Client: The target is a putative pterin-4-alpha-carbinolamine dehydratase from Bacillales, and the binder is an antibody Fv.

Target sequence: MRRLDGMEIDEYVSRLSSWKLDGKFILKRYRFREFLKGVAFVNDIAELSEERQHHPFISIDYKLVTLRLTTWSAGGLTDLDFELAKKYDEIFEKYTI

Starting design: VH: QVQLQESGPGLVKPSETLSLTCTVSGFSVSRANWHWVRQAPGKGLEWLGVIHASGNTDYNTPFTSRLTISVDTSKNQFSLKLSSVTAADTAVYYCARGREPVIDHWGQGTLVTVSS VL: EIVLTQSPDFQSVTPKEKVTITCRASQSVSFLLHWYQQKPDQSPKLLIKHASERVSGIPSRFSGSGSGTDFTLTINSLEAEDAATYYCQQAYNFSFTFGQGTKLEIK

Folding the sequences together gives this model.
Amino acid sequence: MRRLDGMEIDEYVSRLSSWKLDGKFILKRYRFREFLKGVAFVNDIAELSEERQHHPFISIDYKLVTLRLTTWSAGGLTDLDFELAKKYDEIFEKYTI
Amino acid sequence: QVQLQESGPGLVKPSETLSLTCTVSGFSVSRANWHWVRQAPGKGLEWLGVIHASGNTDYNTPFTSRLTISVDTSKNQFSLKLSSVTAADTAVYYCARGREPVIDHWGQGTLVTVSS
Amino acid sequence: EIVLTQSPDFQSVTPKEKVTITCRASQSVSFLLHWYQQKPDQSPKLLIKHASERVSGIPSRFSGSGSGTDFTLTINSLEAEDAATYYCQQAYNFSFTFGQGTKLEIK
């Protein structure tokens, strides 16, 4: 899996909603009105991550879910990280109403 | 079970290049990240750098101009070259395996002395 | 750039005492903080990964806690064989750093 350069990363981040670059990670905080919807969201993204064999760091602080992505075997961000970030946002749409 | 063994000269002259090889057995060198860490006598651990499974490298800042880490998949080995050594480079050098963000296995270490 | 500061640098301890070693990071490393034990003339050995996950084969008297910037390694009932130097290590952003070490000796 090819490690992306800084220009490629900046372009990808600019196309995403509220994902931030933090060194060699991208991260996003998802806020939920109900704690159990955050837990359900985590279960959904966990299933996708397991299917793709590529996993984010996940933290739950009450109604706030934080995801961090990188590709450890590449030493940084790859196309897969951004593909998954987009899919996680699509999953989150189920919980916005 | 993975095993790592450092090899190379124990004595290197100042200004020359320190060259070490780590032989990996029980695991494919292409399937993990591989680190070099050193420890000067009586001092703490100092991370030198890593070669990732992808082939990308990351080096600790003080060493970026002197350090090269490479892999030989045909021999299941990875190596260290540190150029322009001084007495300050005298240390025990460890090779190590990285899985995820964790260094989970270490070689036994080899002392390299930089002296005239 | 991430500096790890351990406390204390050295401690002389009596067997069966509880020992606490701290590691503070200059900026958040999330849960990417690991603990190693190094006995004299030996290679380091991984004890705790991801702040709190004990590695298989490590005695239950060892535990880790913390996240972000403040981390603790605890030995709940010190054994004589625990005399060693302990290092925290972070791997955030693939810029690996070790703390300066904490040496434990037996009284």

What is the site like?

Consultant: It combines target strand residues D22, F25, F57 and R68, helical W72, S73 and A74, and loop residues including R3, K24, T70 and G75. Numbering is sequential along each chain. Every structure and effect here comes from computational modelling of the interface, not from measurement.

Client: With the start as the incumbent, what do heavy-chain N33T and light-chain Y92V do?

Consultant: This variant is predicted to bind far worse. N33 in CDR-H1 hydrogen-bonds to the target's W72 backbone, while Y92 in CDR-L3 bonds to target D22 and rests against F25. The shorter replacements may not reach, but the variant cannot be placed reliably.

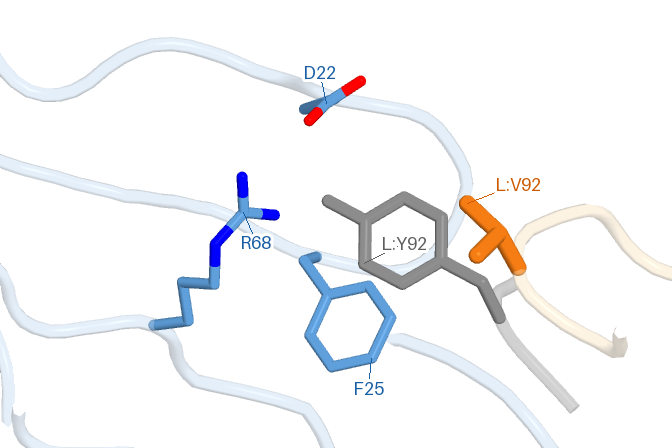
Light-chain Y92V near target D22, F25 and R68, with the old side chain gray, the new one orange and the target blue. Here and below, any dashes link polar atoms that lie close in one sampled model; the discussion ignores those that don't recur across predictions.

Client: And heavy-chain T57I with light-chain S30G?

Consultant: Predicted binding is about the same, so the incumbent stays. Either residue at heavy-chain 57 grazes target R3, and glycine gives up only a faint contact with target R68.

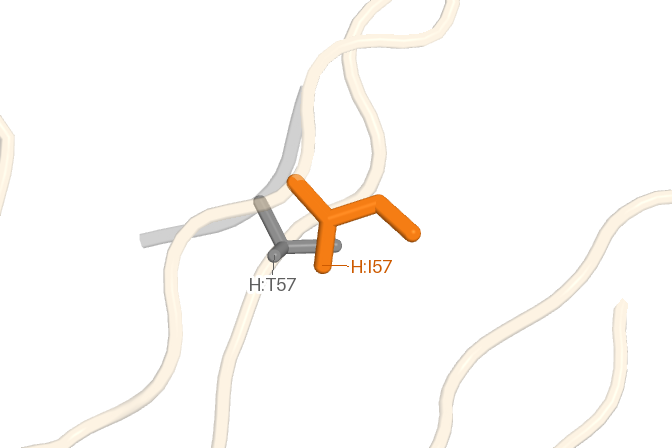
Heavy-chain T57I, with no target residue close enough to draw.

Client: What about heavy-chain N56K?

Consultant: It is predicted to bind far worse. N56 in CDR-H2 lies against target R3, so lysine may bring charge repulsion, though there is no dependable pose to confirm it.

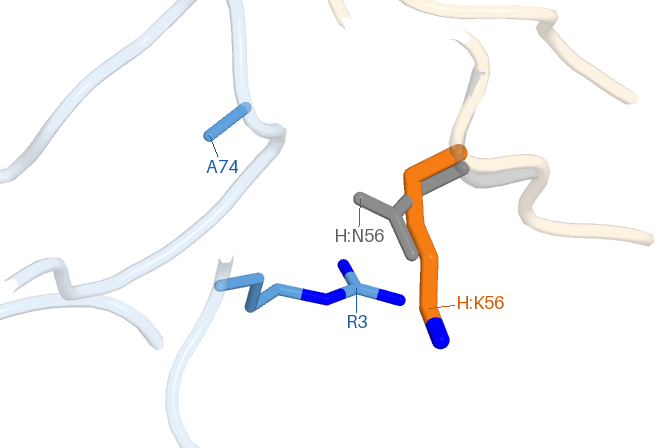
Heavy-chain N56K beside target R3 and A74.

Client: Heavy-chain E100L and P101I, in CDR-H3?

Consultant: Together they are predicted to bind far worse. P101 rests on target W72 and E100 brushes it, while the variant's placement is uncertain. Losing a charge and a proline may reshape the loop.

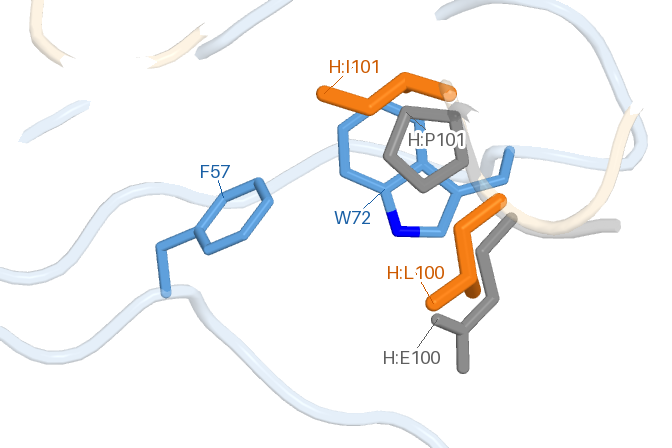
Heavy-chain E100L and P101I near target F57 and W72.

Client: How do heavy-chain N33Y and D58T fare?

Consultant: Predicted binding is far worse, with no trustworthy pose. The mutations replace the side chains that hydrogen-bond to target W72 and form a salt bridge with target R3. Either loss could be responsible.

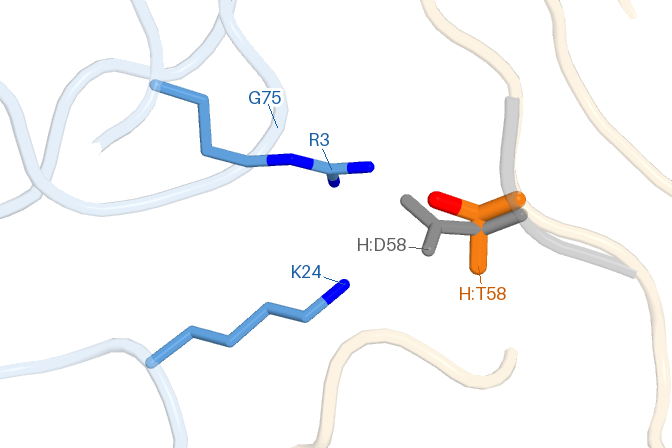
Heavy-chain D58T, laid onto the earlier design's pose, with target R3, K24 and G75.

Client: Light-chain Y92F alone?

Consultant: It is predicted to bind about equally well and is not kept. The hydrogen bond to target D22 and contact with F25 go, but the ring lies against D22 and G23, suggesting the hydroxyl is dispensable.

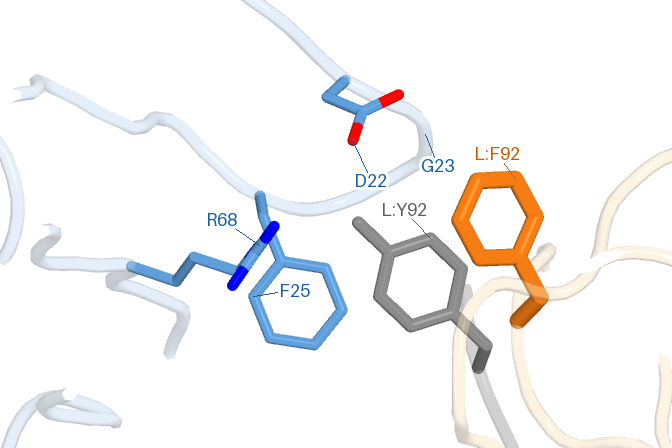
Light-chain Y92F with target D22, G23, F25 and R68.

Client: And light-chain F96W?

Consultant: Predicted binding hardly changes, and the incumbent stands. F96 in CDR-L3 has no consistent target contact, and the larger tryptophan only skims target K24.

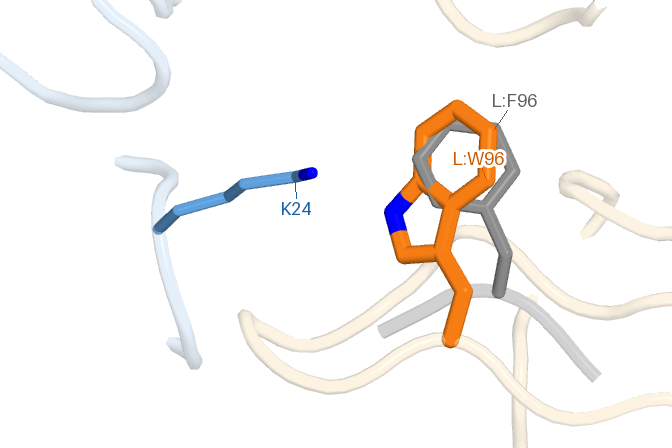
Light-chain F96W near target K24.

Client: What if heavy-chain S54A accompanies light-chain Y92F?

Consultant: That variant is predicted to bind better and becomes the incumbent. Alanine loses serine's side-chain hydrogen bond to target S73, but keeps the backbone bond and the contact with target A74. Heavy-chain N56 trades its contact with target R3 for a bond to the A74 backbone. Since Y92F alone is neutral, S54A probably makes the difference, perhaps by letting CDR-H2 settle differently.

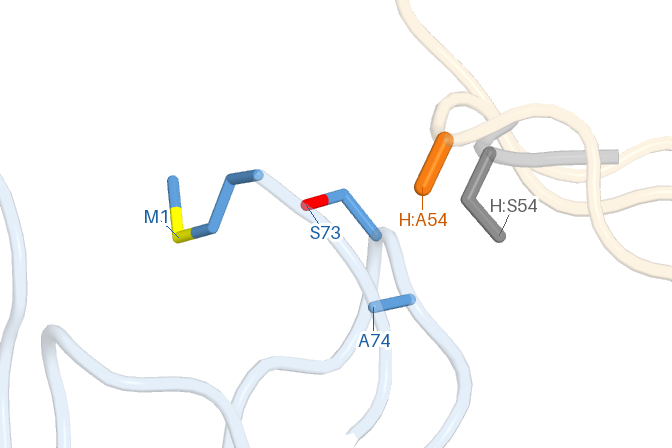
Heavy-chain S54A beside target M1, S73 and A74.

Client: What does light-chain A91P do?

Consultant: It is predicted to bind worse. The A91 backbone hydrogen-bonds to target K24, whereas proline merely grazes target W72. Light-chain F92 also loses target D22 and G23, so proline may distort CDR-L3.

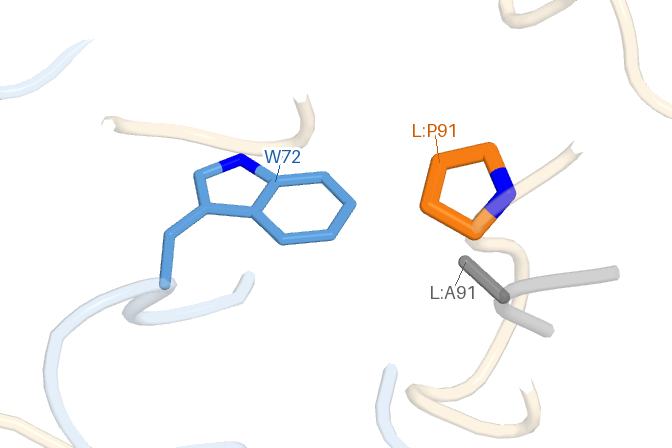
Light-chain A91P near target W72.

Client: And heavy-chain P101M?

Consultant: This is predicted to bind better and is carried forward. Where proline meets target W72, methionine reaches F25, F57 and T70, and heavy-chain R99 now covers W72. A flexible, unbranched side chain seems to suit this largely hydrophobic patch. The earlier isoleucine is branched, but its pairing with E100L clouds that comparison.

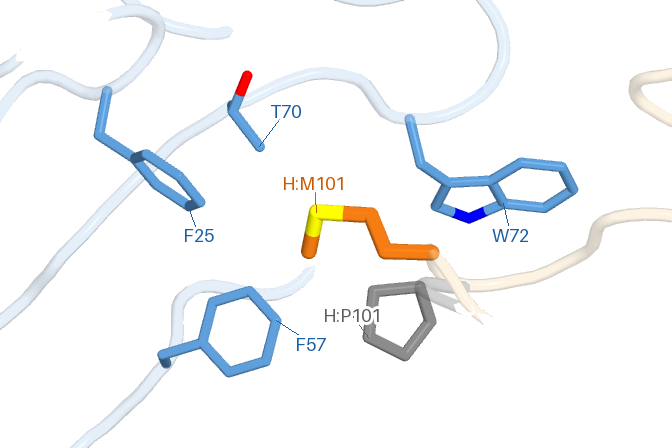
Heavy-chain P101M among target F25, F57, T70 and W72.

Client: Heavy-chain A53E?

Consultant: Predicted binding is worse. Glutamate keeps alanine's backbone bond and contact with target S73, so the local contacts do not explain it. Heavy-chain R99 loses target W72, which may contribute.

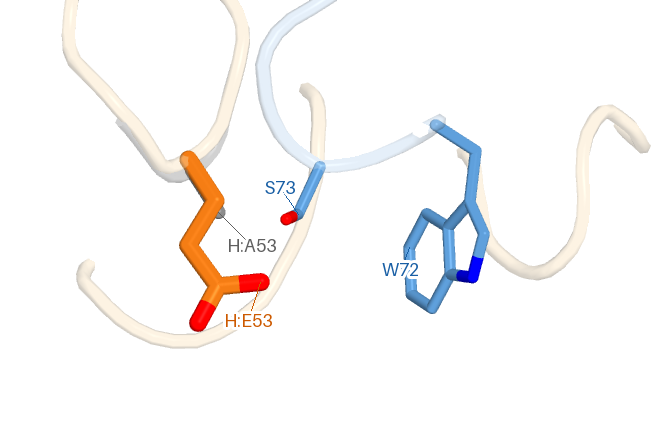
Heavy-chain A53E beside target W72 and S73.

Client: How about heavy-chain H52S?

Consultant: It is predicted to bind worse. Histidine spans target A74 and G75, while serine meets only A74, probably being too small to cover both.

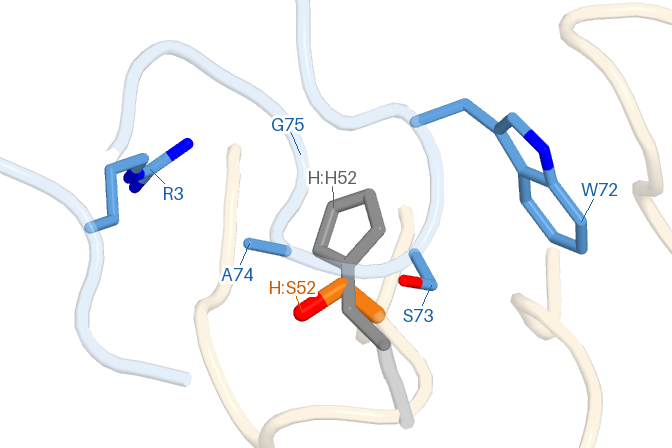
Heavy-chain H52S near target W72, S73, A74 and G75.

Client: Heavy-chain V102I with light-chain F94Y?

Consultant: The pair is predicted to bind better, giving a new incumbent. Neither residue at heavy-chain 102 has a lasting target contact. The light-chain ring keeps target K24 and G75, leaves T70 and W72, and lies against R3, where a hydroxyl may suit the polar surroundings. Light-chain A91 also regains a backbone bond to K24. Neither mutation can be credited separately.

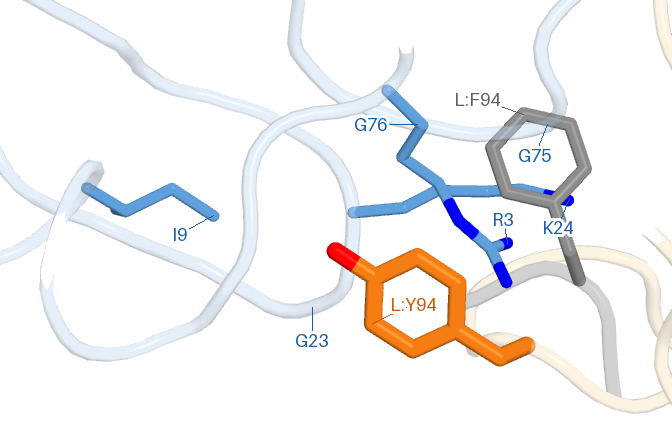
Light-chain F94Y, with the old binder laid onto the new pose, near target R3, K24 and G75.

Client: What about heavy-chain N33S and A54Y?

Consultant: They are predicted to bind far worse. Serine loses the hydrogen bond to target W72. Tyrosine reaches target M1 but gives up the backbone bond to S73. The added bulk apparently cannot replace those bonds.

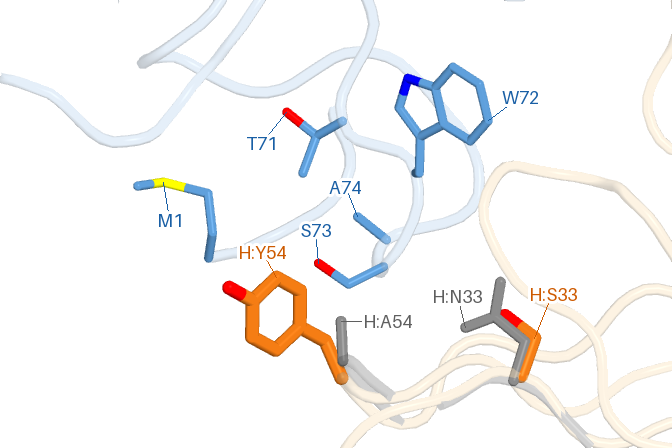
Heavy-chain A54Y and N33S with target M1, W72, S73 and A74.

Client: Heavy-chain R31W and light-chain S30Y?

Consultant: This variant is predicted to bind worse. Tryptophan, like arginine, only brushes target W72. Tyrosine makes fuller contact with target R68, but heavy-chain M101 loses target K24 and T70, which may outweigh that.

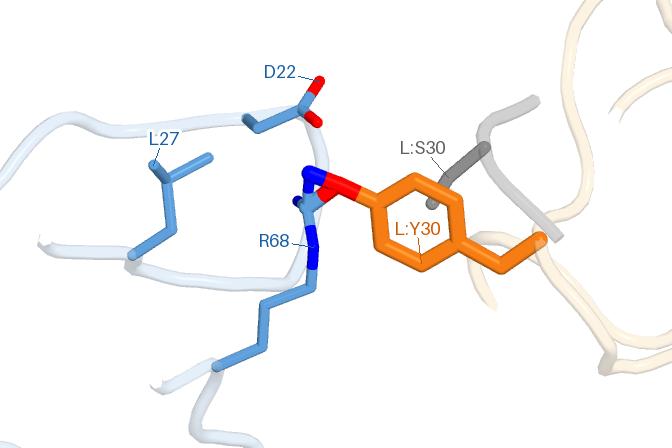
Light-chain S30Y near target D22, L27 and R68.

Client: And heavy-chain R31G with N33D?

Consultant: Binding is predicted to be far worse. Glycine loses a marginal contact with target W72, and aspartate loses the hydrogen bond to its backbone. Aspartate lacks asparagine's side-chain donor, a plausible cause that this pair cannot isolate.

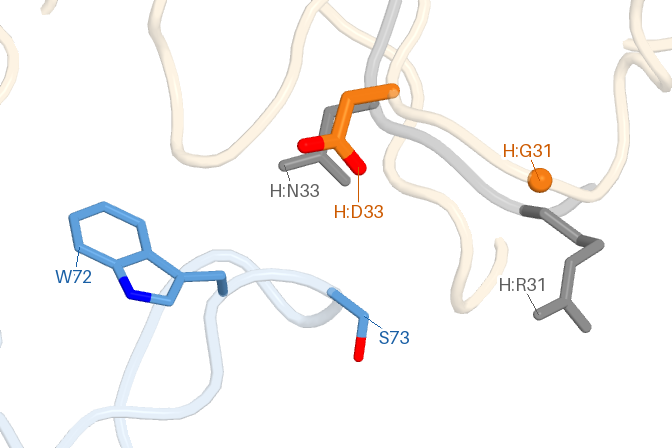
Heavy-chain N33D and R31G beside target W72 and S73.

Client: Light-chain S30E and H50I?

Consultant: They are predicted to bind worse. Glutamate turns a faint contact with target R68 into a salt bridge, while isoleucine in CDR-L2 loses histidine's slight touch on target F57. Heavy-chain M101 and light-chain A91 both lose contacts with target K24, possibly costing more than the bridge gains.

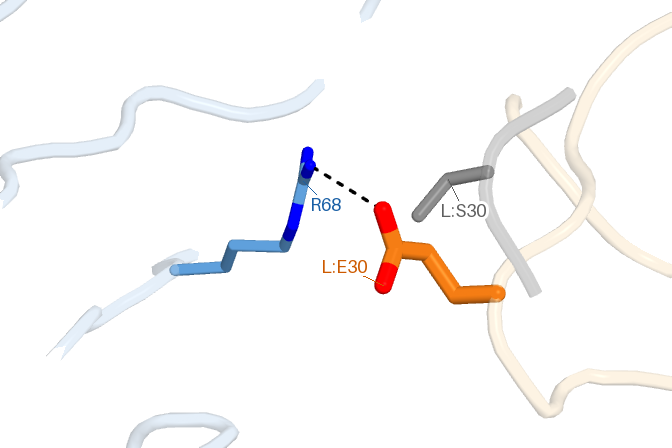
Light-chain S30E with target R68.

Client: Which design is best overall?

Consultant: The incumbent carrying heavy-chain S54A, P101M and V102I with light-chain Y92F and F94Y. It is predicted to bind far better than the start, with moderate confidence in the modelled interface.

Final design: VH: QVQLQESGPGLVKPSETLSLTCTVSGFSVSRANWHWVRQAPGKGLEWLGVIHAAGNTDYNTPFTSRLTISVDTSKNQFSLKLSSVTAADTAVYYCARGREMIIDHWGQGTLVTVSS VL: EIVLTQSPDFQSVTPKEKVTITCRASQSVSFLLHWYQQKPDQSPKLLIKHASERVSGIPSRFSGSGSGTDFTLTINSLEAEDAATYYCQQAFNYSFTFGQGTKLEIK

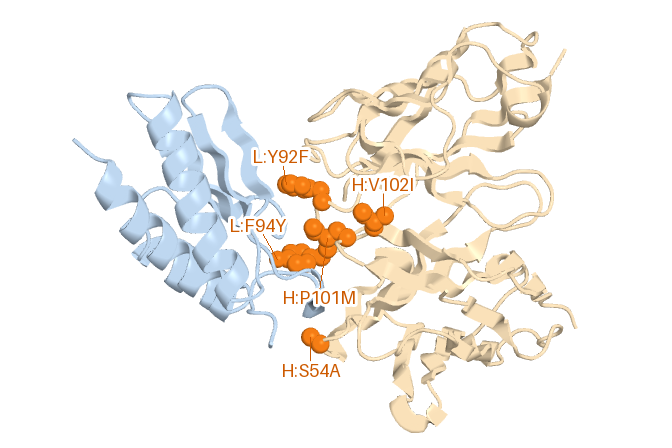
The final complex, with the target pale blue, the binder pale orange and the side chains that differ from the start as orange spheres.

Client: So what does this target want from a binder?

Consultant: The predictions favor hydrogen bonds to the target backbone from W72 to A74, made by heavy-chain N33 and N56 and the backbones of alanines 53 and 54. Alongside them, heavy-chain H52 covers target A74 and G75, D58 pairs with target R3, and a flexible hydrophobic M101 reaches target F25 and F57. On the light chain, they favor aromatic rings at 92 and 94, against target D22 to F25.

They disfavor lysine at heavy-chain 56, glutamate at 53, serine at 52, and proline at light-chain 91. Every variant replacing heavy-chain N33 is predicted to bind far worse, though each carries a second mutation. Extra contact with target R68 brings no net predicted gain in either pair that makes it.